Shaping a nanobody against Halomonas glutaredoxin 1

The site on glutaredoxin 1 from Halomonas posed a problem of mixed chemistry. Phenylalanines and valines on its strands formed a greasy patch, with charged and polar side chains close around it. A binder had to cover the patch without stripping water from those neighbours and leaving them unpartnered. Every structure and every effect on binding described here was predicted by computer, not measured.

The target sequence: MLLAKASQLRHNGRNFLLKAYYFKGALPMFVVIFGRMSCPFCVRAKQLADHLESTGKIEGYRYVDMPTEGVTKEDIAKTAGKPIHTVPQIFVDQQHIGGFTEFDHYVRNKQLLAS

The starting nanobody: QVQLVESGGGSVQAGGSLRLSCAASGNVSSISHFGWFRQAPGKEREGVAALDVRYRLAYYADSVKGRFTVSLDNAKNTVYLQMNSLKPEDTALYYCAARVGRAPLFSLEAEKYDYWGQGTQVTVSA

Computed backbone of the complex, before any changes:
Amino acid sequence: MLLAKASQLRHNGRNFLLKAYYFKGALPMFVVIFGRMSCPFCVRAKQLADHLESTGKIEGYRYVDMPTEGVTKEDIAKTAGKPIHTVPQIFVDQQHIGGFTEFDHYVRNKQLLAS
Amino acid sequence: QVQLVESGGGSVQAGGSLRLSCAASGNVSSISHFGWFRQAPGKEREGVAALDVRYRLAYYADSVKGRFTVSLDNAKNTVYLQMNSLKPEDTALYYCAARVGRAPLFSLEAEKYDYWGQGTQVTVSA
Repeated sequence: MLLAKASQLRHNGRNFLLKAYYFKGALPMFVVIFGRMSCPFCVRAKQLADHLESTGKIEGYRYVDMPTEGVTKEDIAKTAGKPIHTVPQIFVDQQHIGGFTEFDHYVRNKQLLAS
Repeated sequence: QVQLVESGGGSVQAGGSLRLSCAASGNVSSISHFGWFRQAPGKEREGVAALDVRYRLAYYADSVKGRFTVSLDNAKNTVYLQMNSLKPEDTALYYCAARVGRAPLFSLEAEKYDYWGQGTQVTVSA
């Protein structure tokens, strides 16, 4: 039996948790990192996300190399809702987390580094 | 060629919720962005929300922030607009739009979008 589809049950006004449970979406986190490969903290952010993906702690991640993709800090600011002055900049499930320090802290607060 | 078909429109009382769907077909792998737009009678069409497909990031018009949420089911090539806490001023014909090719992170400017659906009516009564 599954814990899946609780969200669909709430949509219908009935919790169907008991009928089926989540097989998919068990890893809700998707991480987006904006940065440059010449930036050491950007590389560290990518390495952290790669580790989380490889250990099954996140659904996946996307590393955006800003020069290659033609993405500016102004573009990122529009999504983040505030000025962006540094790289990397990390989003988790569309929420702006901040730079590497904030991302590392977020990951530890969610206890995603447990072996 | 991309085709977009909206559904889920209807009538609700203020404070209610609706979920719009936009099913994409055709050359869907070329889509870089989905957009939701709306046009009230006698008014110009305005951008409501945009979703960057590659980066899974969204942007919202100020008038709907906190009330509307856009999401994508990539397996079904379907984008959704969850509309909560609806107000009479949300009454409009809602359009789904798609932008193809490489593009900036997001845009709520209608002229940036290449393909459009037929629209689905949302009516919010007081």

Residues are numbered sequentially along each chain, not by an antibody scheme. The nanobody met the target through two loops, CDR2 (including positions 52 to 59) and CDR3 (including 103 to 106). Each design was made from the best one so far, the incumbent, and compared with it.

The first design made the swap F106L in CDR3, where Phe106 had rested against the target's helix residue Thr79. Predicted binding was weaker, and the starting nanobody remained the incumbent. The variant could not be placed reliably on the target, so its contacts were unknown. Leucine is hydrophobic too, but it may have lacked the breadth of a ring lying along the helix.

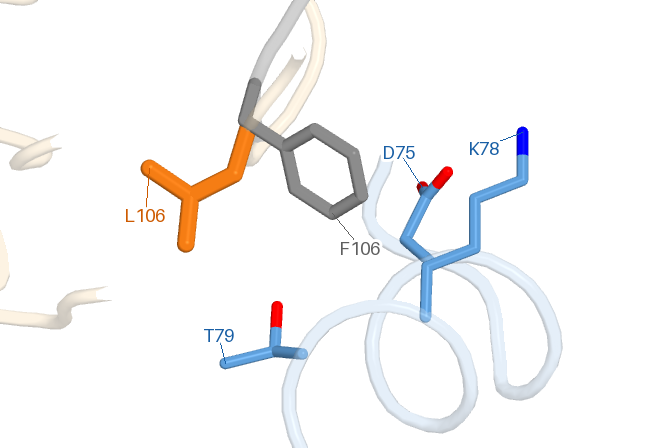
F106L near target Asp75, Lys78 and Thr79, with the old side chain gray, the new one orange and target residues blue. Only one of the repeated predictions is pictured each time, with dashes for its possible hydrogen bonds; the discussion ignores those that don't recur across predictions.

Y55G/R56S changed two neighbours in CDR2. Tyr55 had leaned on target Arg62 and Val64 and hydrogen-bonded to Glu69, while Arg56 had touched target Phe30 and formed a salt bridge with Glu59. The pair was predicted to weaken binding and was dropped. No dependable binding mode emerged. Removing two large side chains probably cost buried surface, though neither swap could be blamed separately.

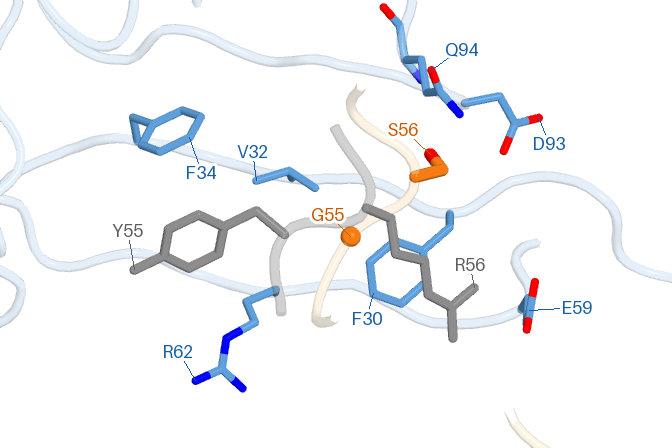
Y55G/R56S laid onto the earlier pose, near target Phe30, Val32, Phe34, Glu59 and Arg62.

R56W replaced only the arginine that had met target Phe30 and Glu59. Predicted binding was essentially unchanged, so Arg56 stayed. The nanobody shifted, with Trp56 lying against target Leu17 and Phe30. New hydrophobic contact may have roughly paid for the lost salt bridge.

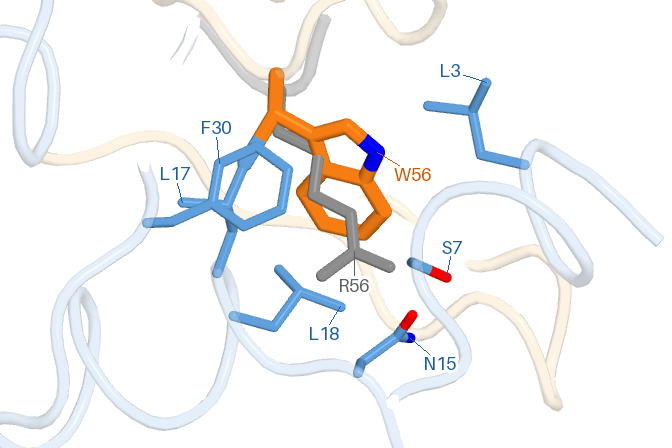
R56W near target Leu17, Leu18 and Phe30, with the old binder laid onto the new pose.

L57Y altered a CDR2 leucine that had nestled among target Phe34, Thr79 and Phe91. This design was predicted to bind worse and was set aside. Its placement was too uncertain to yield contacts, but a longer, rigid ring with a polar tip plausibly fitted poorly between the two phenylalanines.

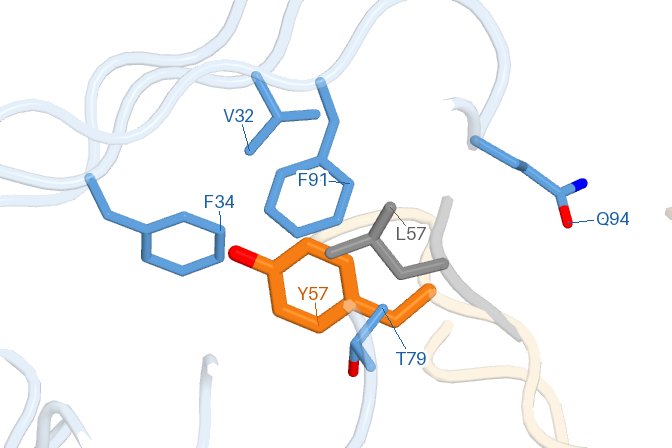
L57Y laid onto the earlier pose, among target Val32, Phe34, Thr79, Phe91 and Gln94.

Y55I exchanged the tyrosine that had touched target Arg62, Val64 and Glu69 for a branched aliphatic residue. Computed binding went up, and this design became the incumbent. Ile55 kept the Arg62 contact and settled onto target Val32 and Phe34, while the binder's Leu57 gained contact with target Gln94. A close fit to the greasy strands seemed worth more than the tyrosine's hydrogen bond, for which water would have competed.

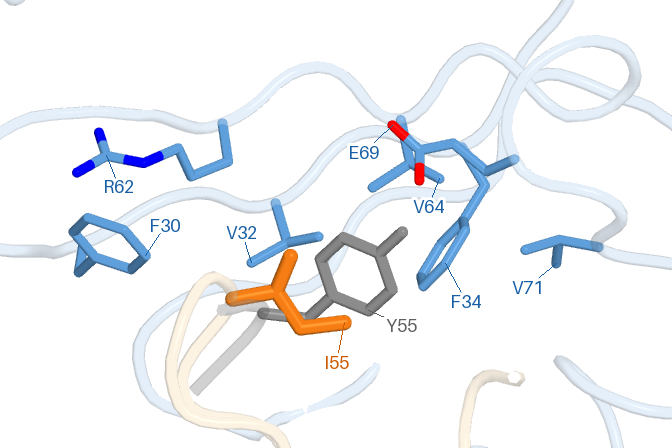
Y55I with target Val32, Phe34, Arg62, Val64 and Glu69.

D52E lengthened an acidic CDR2 side chain that had made no lasting contact with the target. Computed binding stayed about level, and the swap was not retained. Glu52 also stayed off the target, but CDR3 rearranged: Phe106 traded target Thr79 for Phe34, Val71 and Asp75, and the binder's Leu105 left Asp75. These gains and losses may have cancelled.

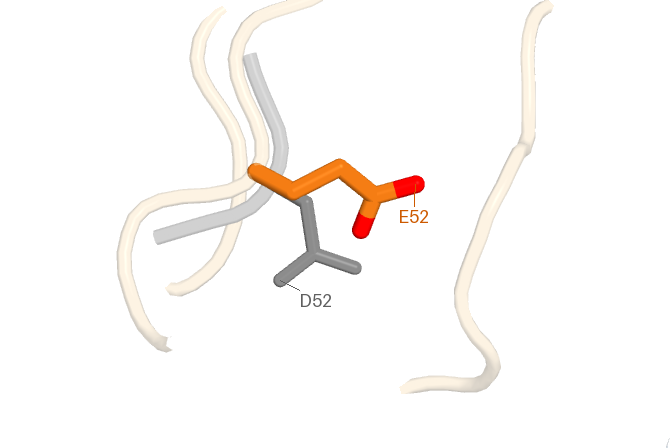
D52E, with no target residue close enough to be drawn.

D52E/L105I combined that swap with one at Leu105, which had lain against target Phe34 and Asp75. Predicted binding was stronger, and both swaps were carried forward. Neither new residue touched the target consistently in this model, though the binder's Phe106 picked up Asp75. Comparison with D52E alone suggested that isoleucine helped in this setting, perhaps jointly with Glu52, but the contacts did not show how.

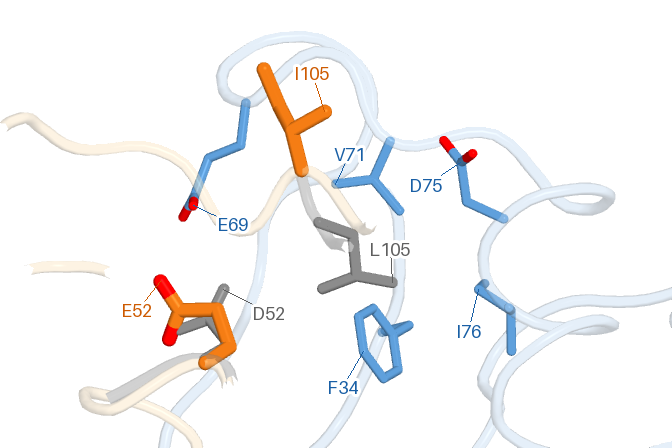
D52E/L105I with target Phe34, Val71 and Asp75.

H33L placed a leucine in CDR1, where the histidine had no regular partner on the target. The design was predicted to bind better and took over as incumbent. Leu33 had no such partner either, while the binder's Phe106 moved from target Asp75 to Lys78. The benefit was presumably indirect, possibly through packing that supported the binding loops.

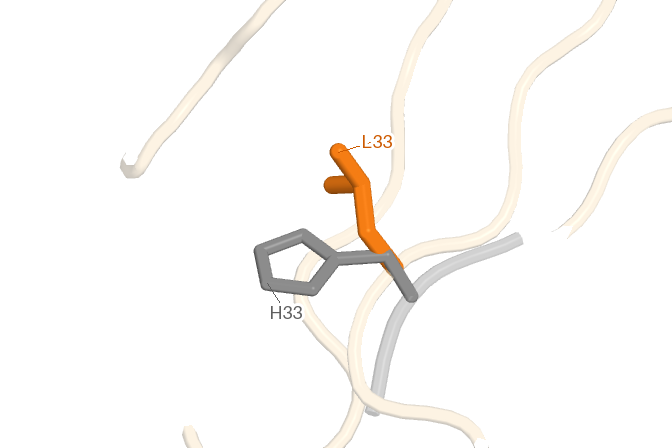
H33L, with no target residue near enough to show.

F106T put a small polar side chain in place of the ring that now covered target Lys78 and Thr79. Predicted binding was greatly reduced, and Phe106 was kept. Thr106 hydrogen-bonded to Thr79, and the nanobody shifted. It gained contacts elsewhere, but Arg54 lost its salt bridge to target Glu69, and Arg56 its backbone hydrogen bond to target Gln94. The new bonds apparently could not replace a broad ring that helped seat the whole binder.

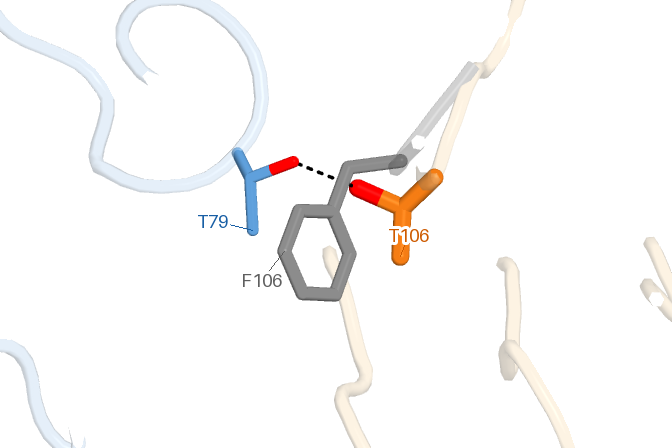
F106T beside target Thr79, with the old binder laid onto the new pose.

I105V trimmed one carbon from Ile105, which in the current incumbent had come to touch target Phe34, Val71 and Asp75. Computed binding went down sharply, so the swap was discarded. Val105 held no steady contact. Although other binder residues found new partners, Phe106 left target Lys78 and the salt bridge from Arg54 to target Glu69 broke. Valine was probably too short to fill this space well.

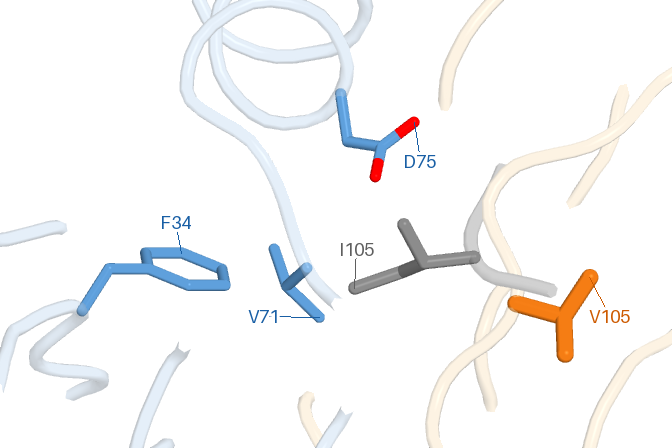
I105V with target Phe34, Val71 and Asp75.

F106G removed the side chain that had rested on target Lys78 and Thr79. Predicted binding was far weaker, and the incumbent stood. No trustworthy arrangement of the complex was found. Glycine offers almost no packing surface, and it may also have loosened CDR3.

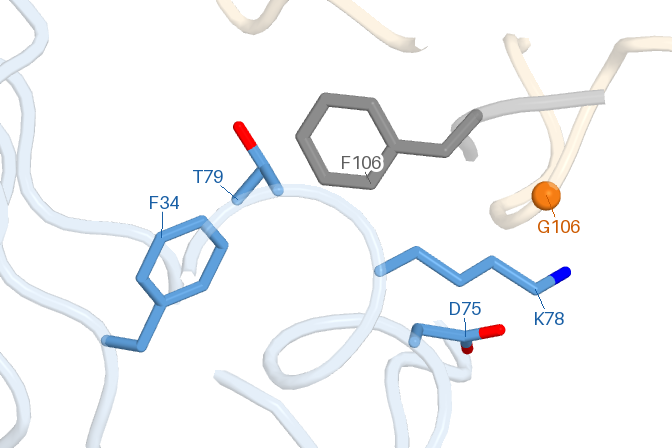
F106G laid onto the earlier pose, near target Phe34, Asp75, Lys78 and Thr79.

L57Y was then tried in the newer background, where Leu57 touched target Val32, Phe34, Phe91 and Gln94. It was predicted to bind much worse and was rejected. Once again the tyrosine variant could not be positioned with confidence. The repeated result suggested a snug hydrophobic hollow with little room for a phenol ring.

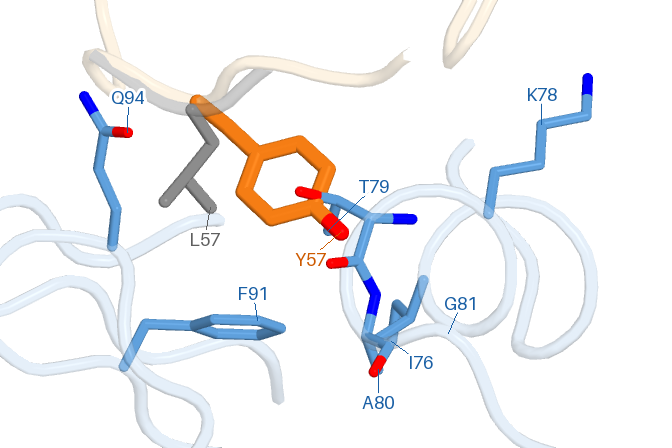
L57Y laid onto the earlier pose, near target Lys78, Thr79, Phe91 and Gln94.

I55F/Y59F changed Ile55, which had sat on target Val32, Phe34 and Arg62, and Tyr59, which had lain against target Lys78. Together they were predicted to weaken binding greatly, and neither was kept. Phe55 retained the isoleucine's partners and added Val64, but Phe59 only grazed Lys78 and Thr79. The nanobody shifted, separating Arg54 from target Glu69 and Ile105 from target Val71. Either extra bulk at 55 or the missing hydroxyl at 59 could have been responsible.

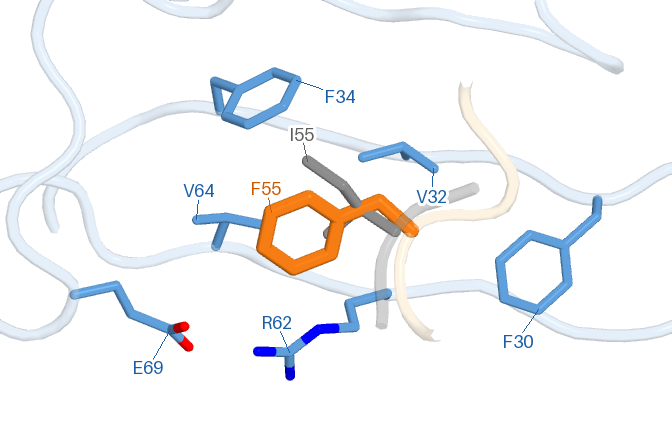
I55F with target Val32, Phe34, Arg62 and Val64.

A58L/F106L altered both loops. The backbone of Ala58 had hydrogen-bonded to target Thr79, and Phe106 had covered target Lys78 and Thr79. Computed binding went down steeply, leaving the incumbent in place. The model gave no reliable contacts. F106L had already been unfavorable alone, so the share due to A58L remained unknown.

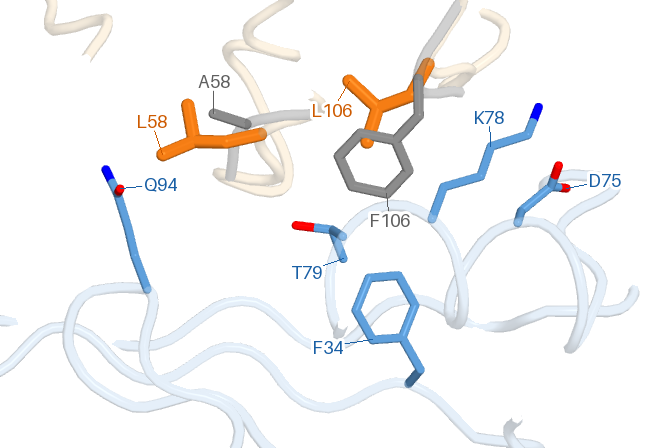
A58L/F106L laid onto the earlier pose, near target Lys78, Thr79 and Gln94.

I105L restored the original leucine where Ile105 had met target Phe34, Val71 and Asp75. Predicted binding was about unchanged, and Ile105 stayed. Leu105 touched only Val71. In this background, side-chain size seemed to matter more than the position of the branch, which cautioned against crediting the earlier gain to isoleucine alone.

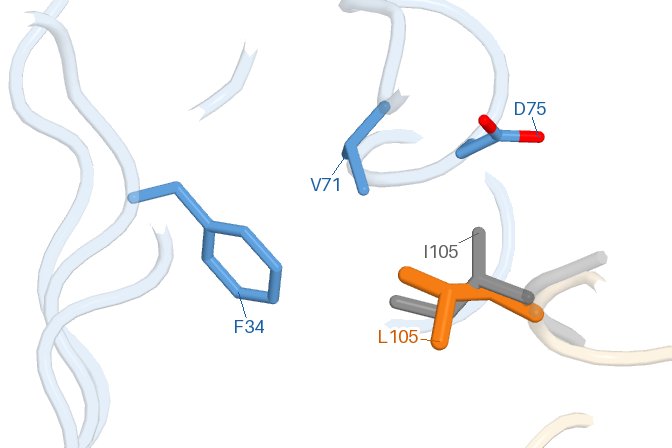
I105L with target Phe34, Val71 and Asp75.

A103G removed a methyl group from a CDR3 residue that had no persistent contact with the target. Predicted binding was improved, making this design the incumbent. Gly103 likewise stayed off the target, and the contacts offered no explanation. Glycine's wider range of backbone angles may have let the loop sit with less strain.

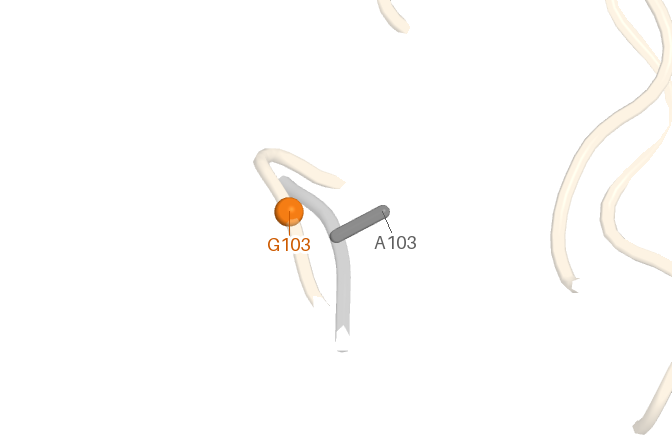
A103G, with no target residue close enough to appear.

I55Y returned tyrosine to the position where Ile55 had pressed on target Val32, Phe34 and Arg62. The design was predicted to bind far worse and was dropped. Tyr55 touched Phe34 and Val64 and regained its hydrogen bond to target Glu69, but lacked the Val32 and Arg62 contacts. This mirrored Y55I and supported the inference that compact hydrophobic packing outweighed that bond.

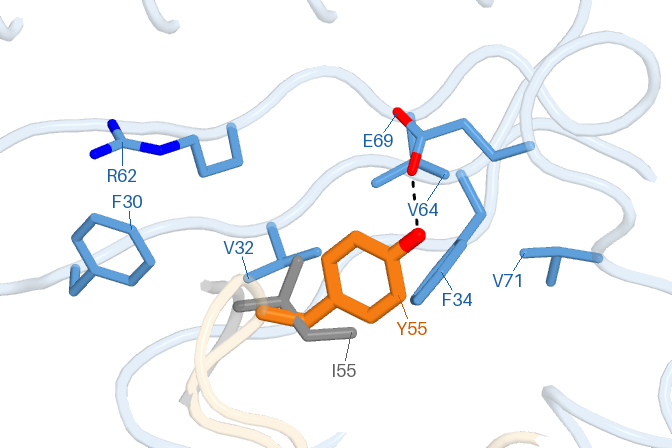
I55Y with target Val32, Phe34, Arg62, Val64 and Glu69.

I105V was tried in the loop containing Gly103, where Ile105 had touched target Val71 and Asp75. Predicted binding was reduced, and isoleucine was retained. Val105 kept both partners, although the binder's Ile55 lost contact with target Arg62. The shorter side chain may have reached the same residues while burying less of them.

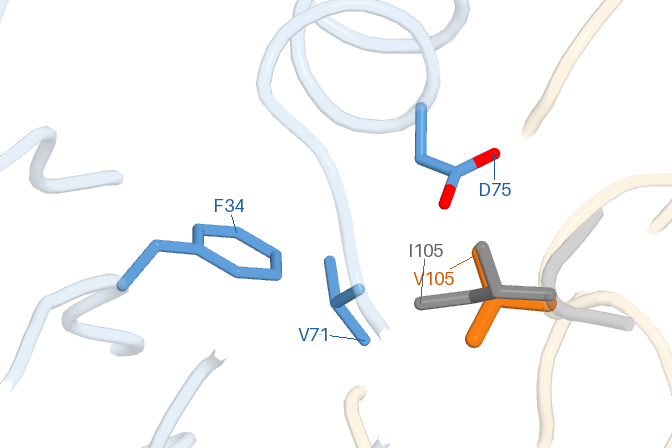
I105V beside target Phe34, Val71 and Asp75.

The best design overall was the one that added A103G, and it carried H33L/D52E/Y55I/A103G/L105I. It was predicted to bind far better than the starting nanobody, and its interface was modelled with confidence.

Its sequence: QVQLVESGGGSVQAGGSLRLSCAASGNVSSISLFGWFRQAPGKEREGVAALEVRIRLAYYADSVKGRFTVSLDNAKNTVYLQMNSLKPEDTALYYCAARVGRGPIFSLEAEKYDYWGQGTQVTVSA

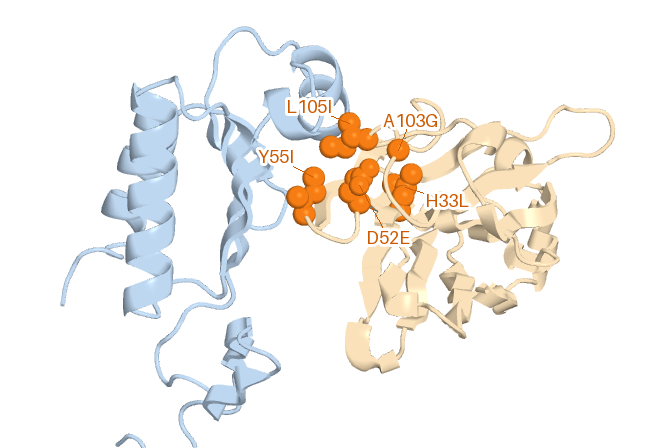
The final complex, with the target pale blue, the binder pale orange and the side chains that differ from the start as orange spheres.

The predictions favored a binder that covered the target's greasy strands with compact aliphatic side chains: Ile55 on target Val32 and Phe34, and Leu57 on those same residues and Phe91. Around this core, the binder's Arg54 and Arg56 paired with target Glu69 and Glu59, although tryptophan was tolerated at 56. Backbone hydrogen bonds tied Arg56 to target Gln94 and Ala58 to target Thr79, and Tyr59 lay on target Lys78. In CDR3, the predictions favored the ring of Phe106 over target Lys78 and Thr79, and a residue the size of isoleucine or leucine at 105, near target Val71. Away from the contacts they favored Leu33 and Gly103, while Glu52 showed no benefit alone. They argued against tyrosine at 55 or 57, valine at 105 and smaller replacements for Phe106, even when the swap brought a new hydrogen bond.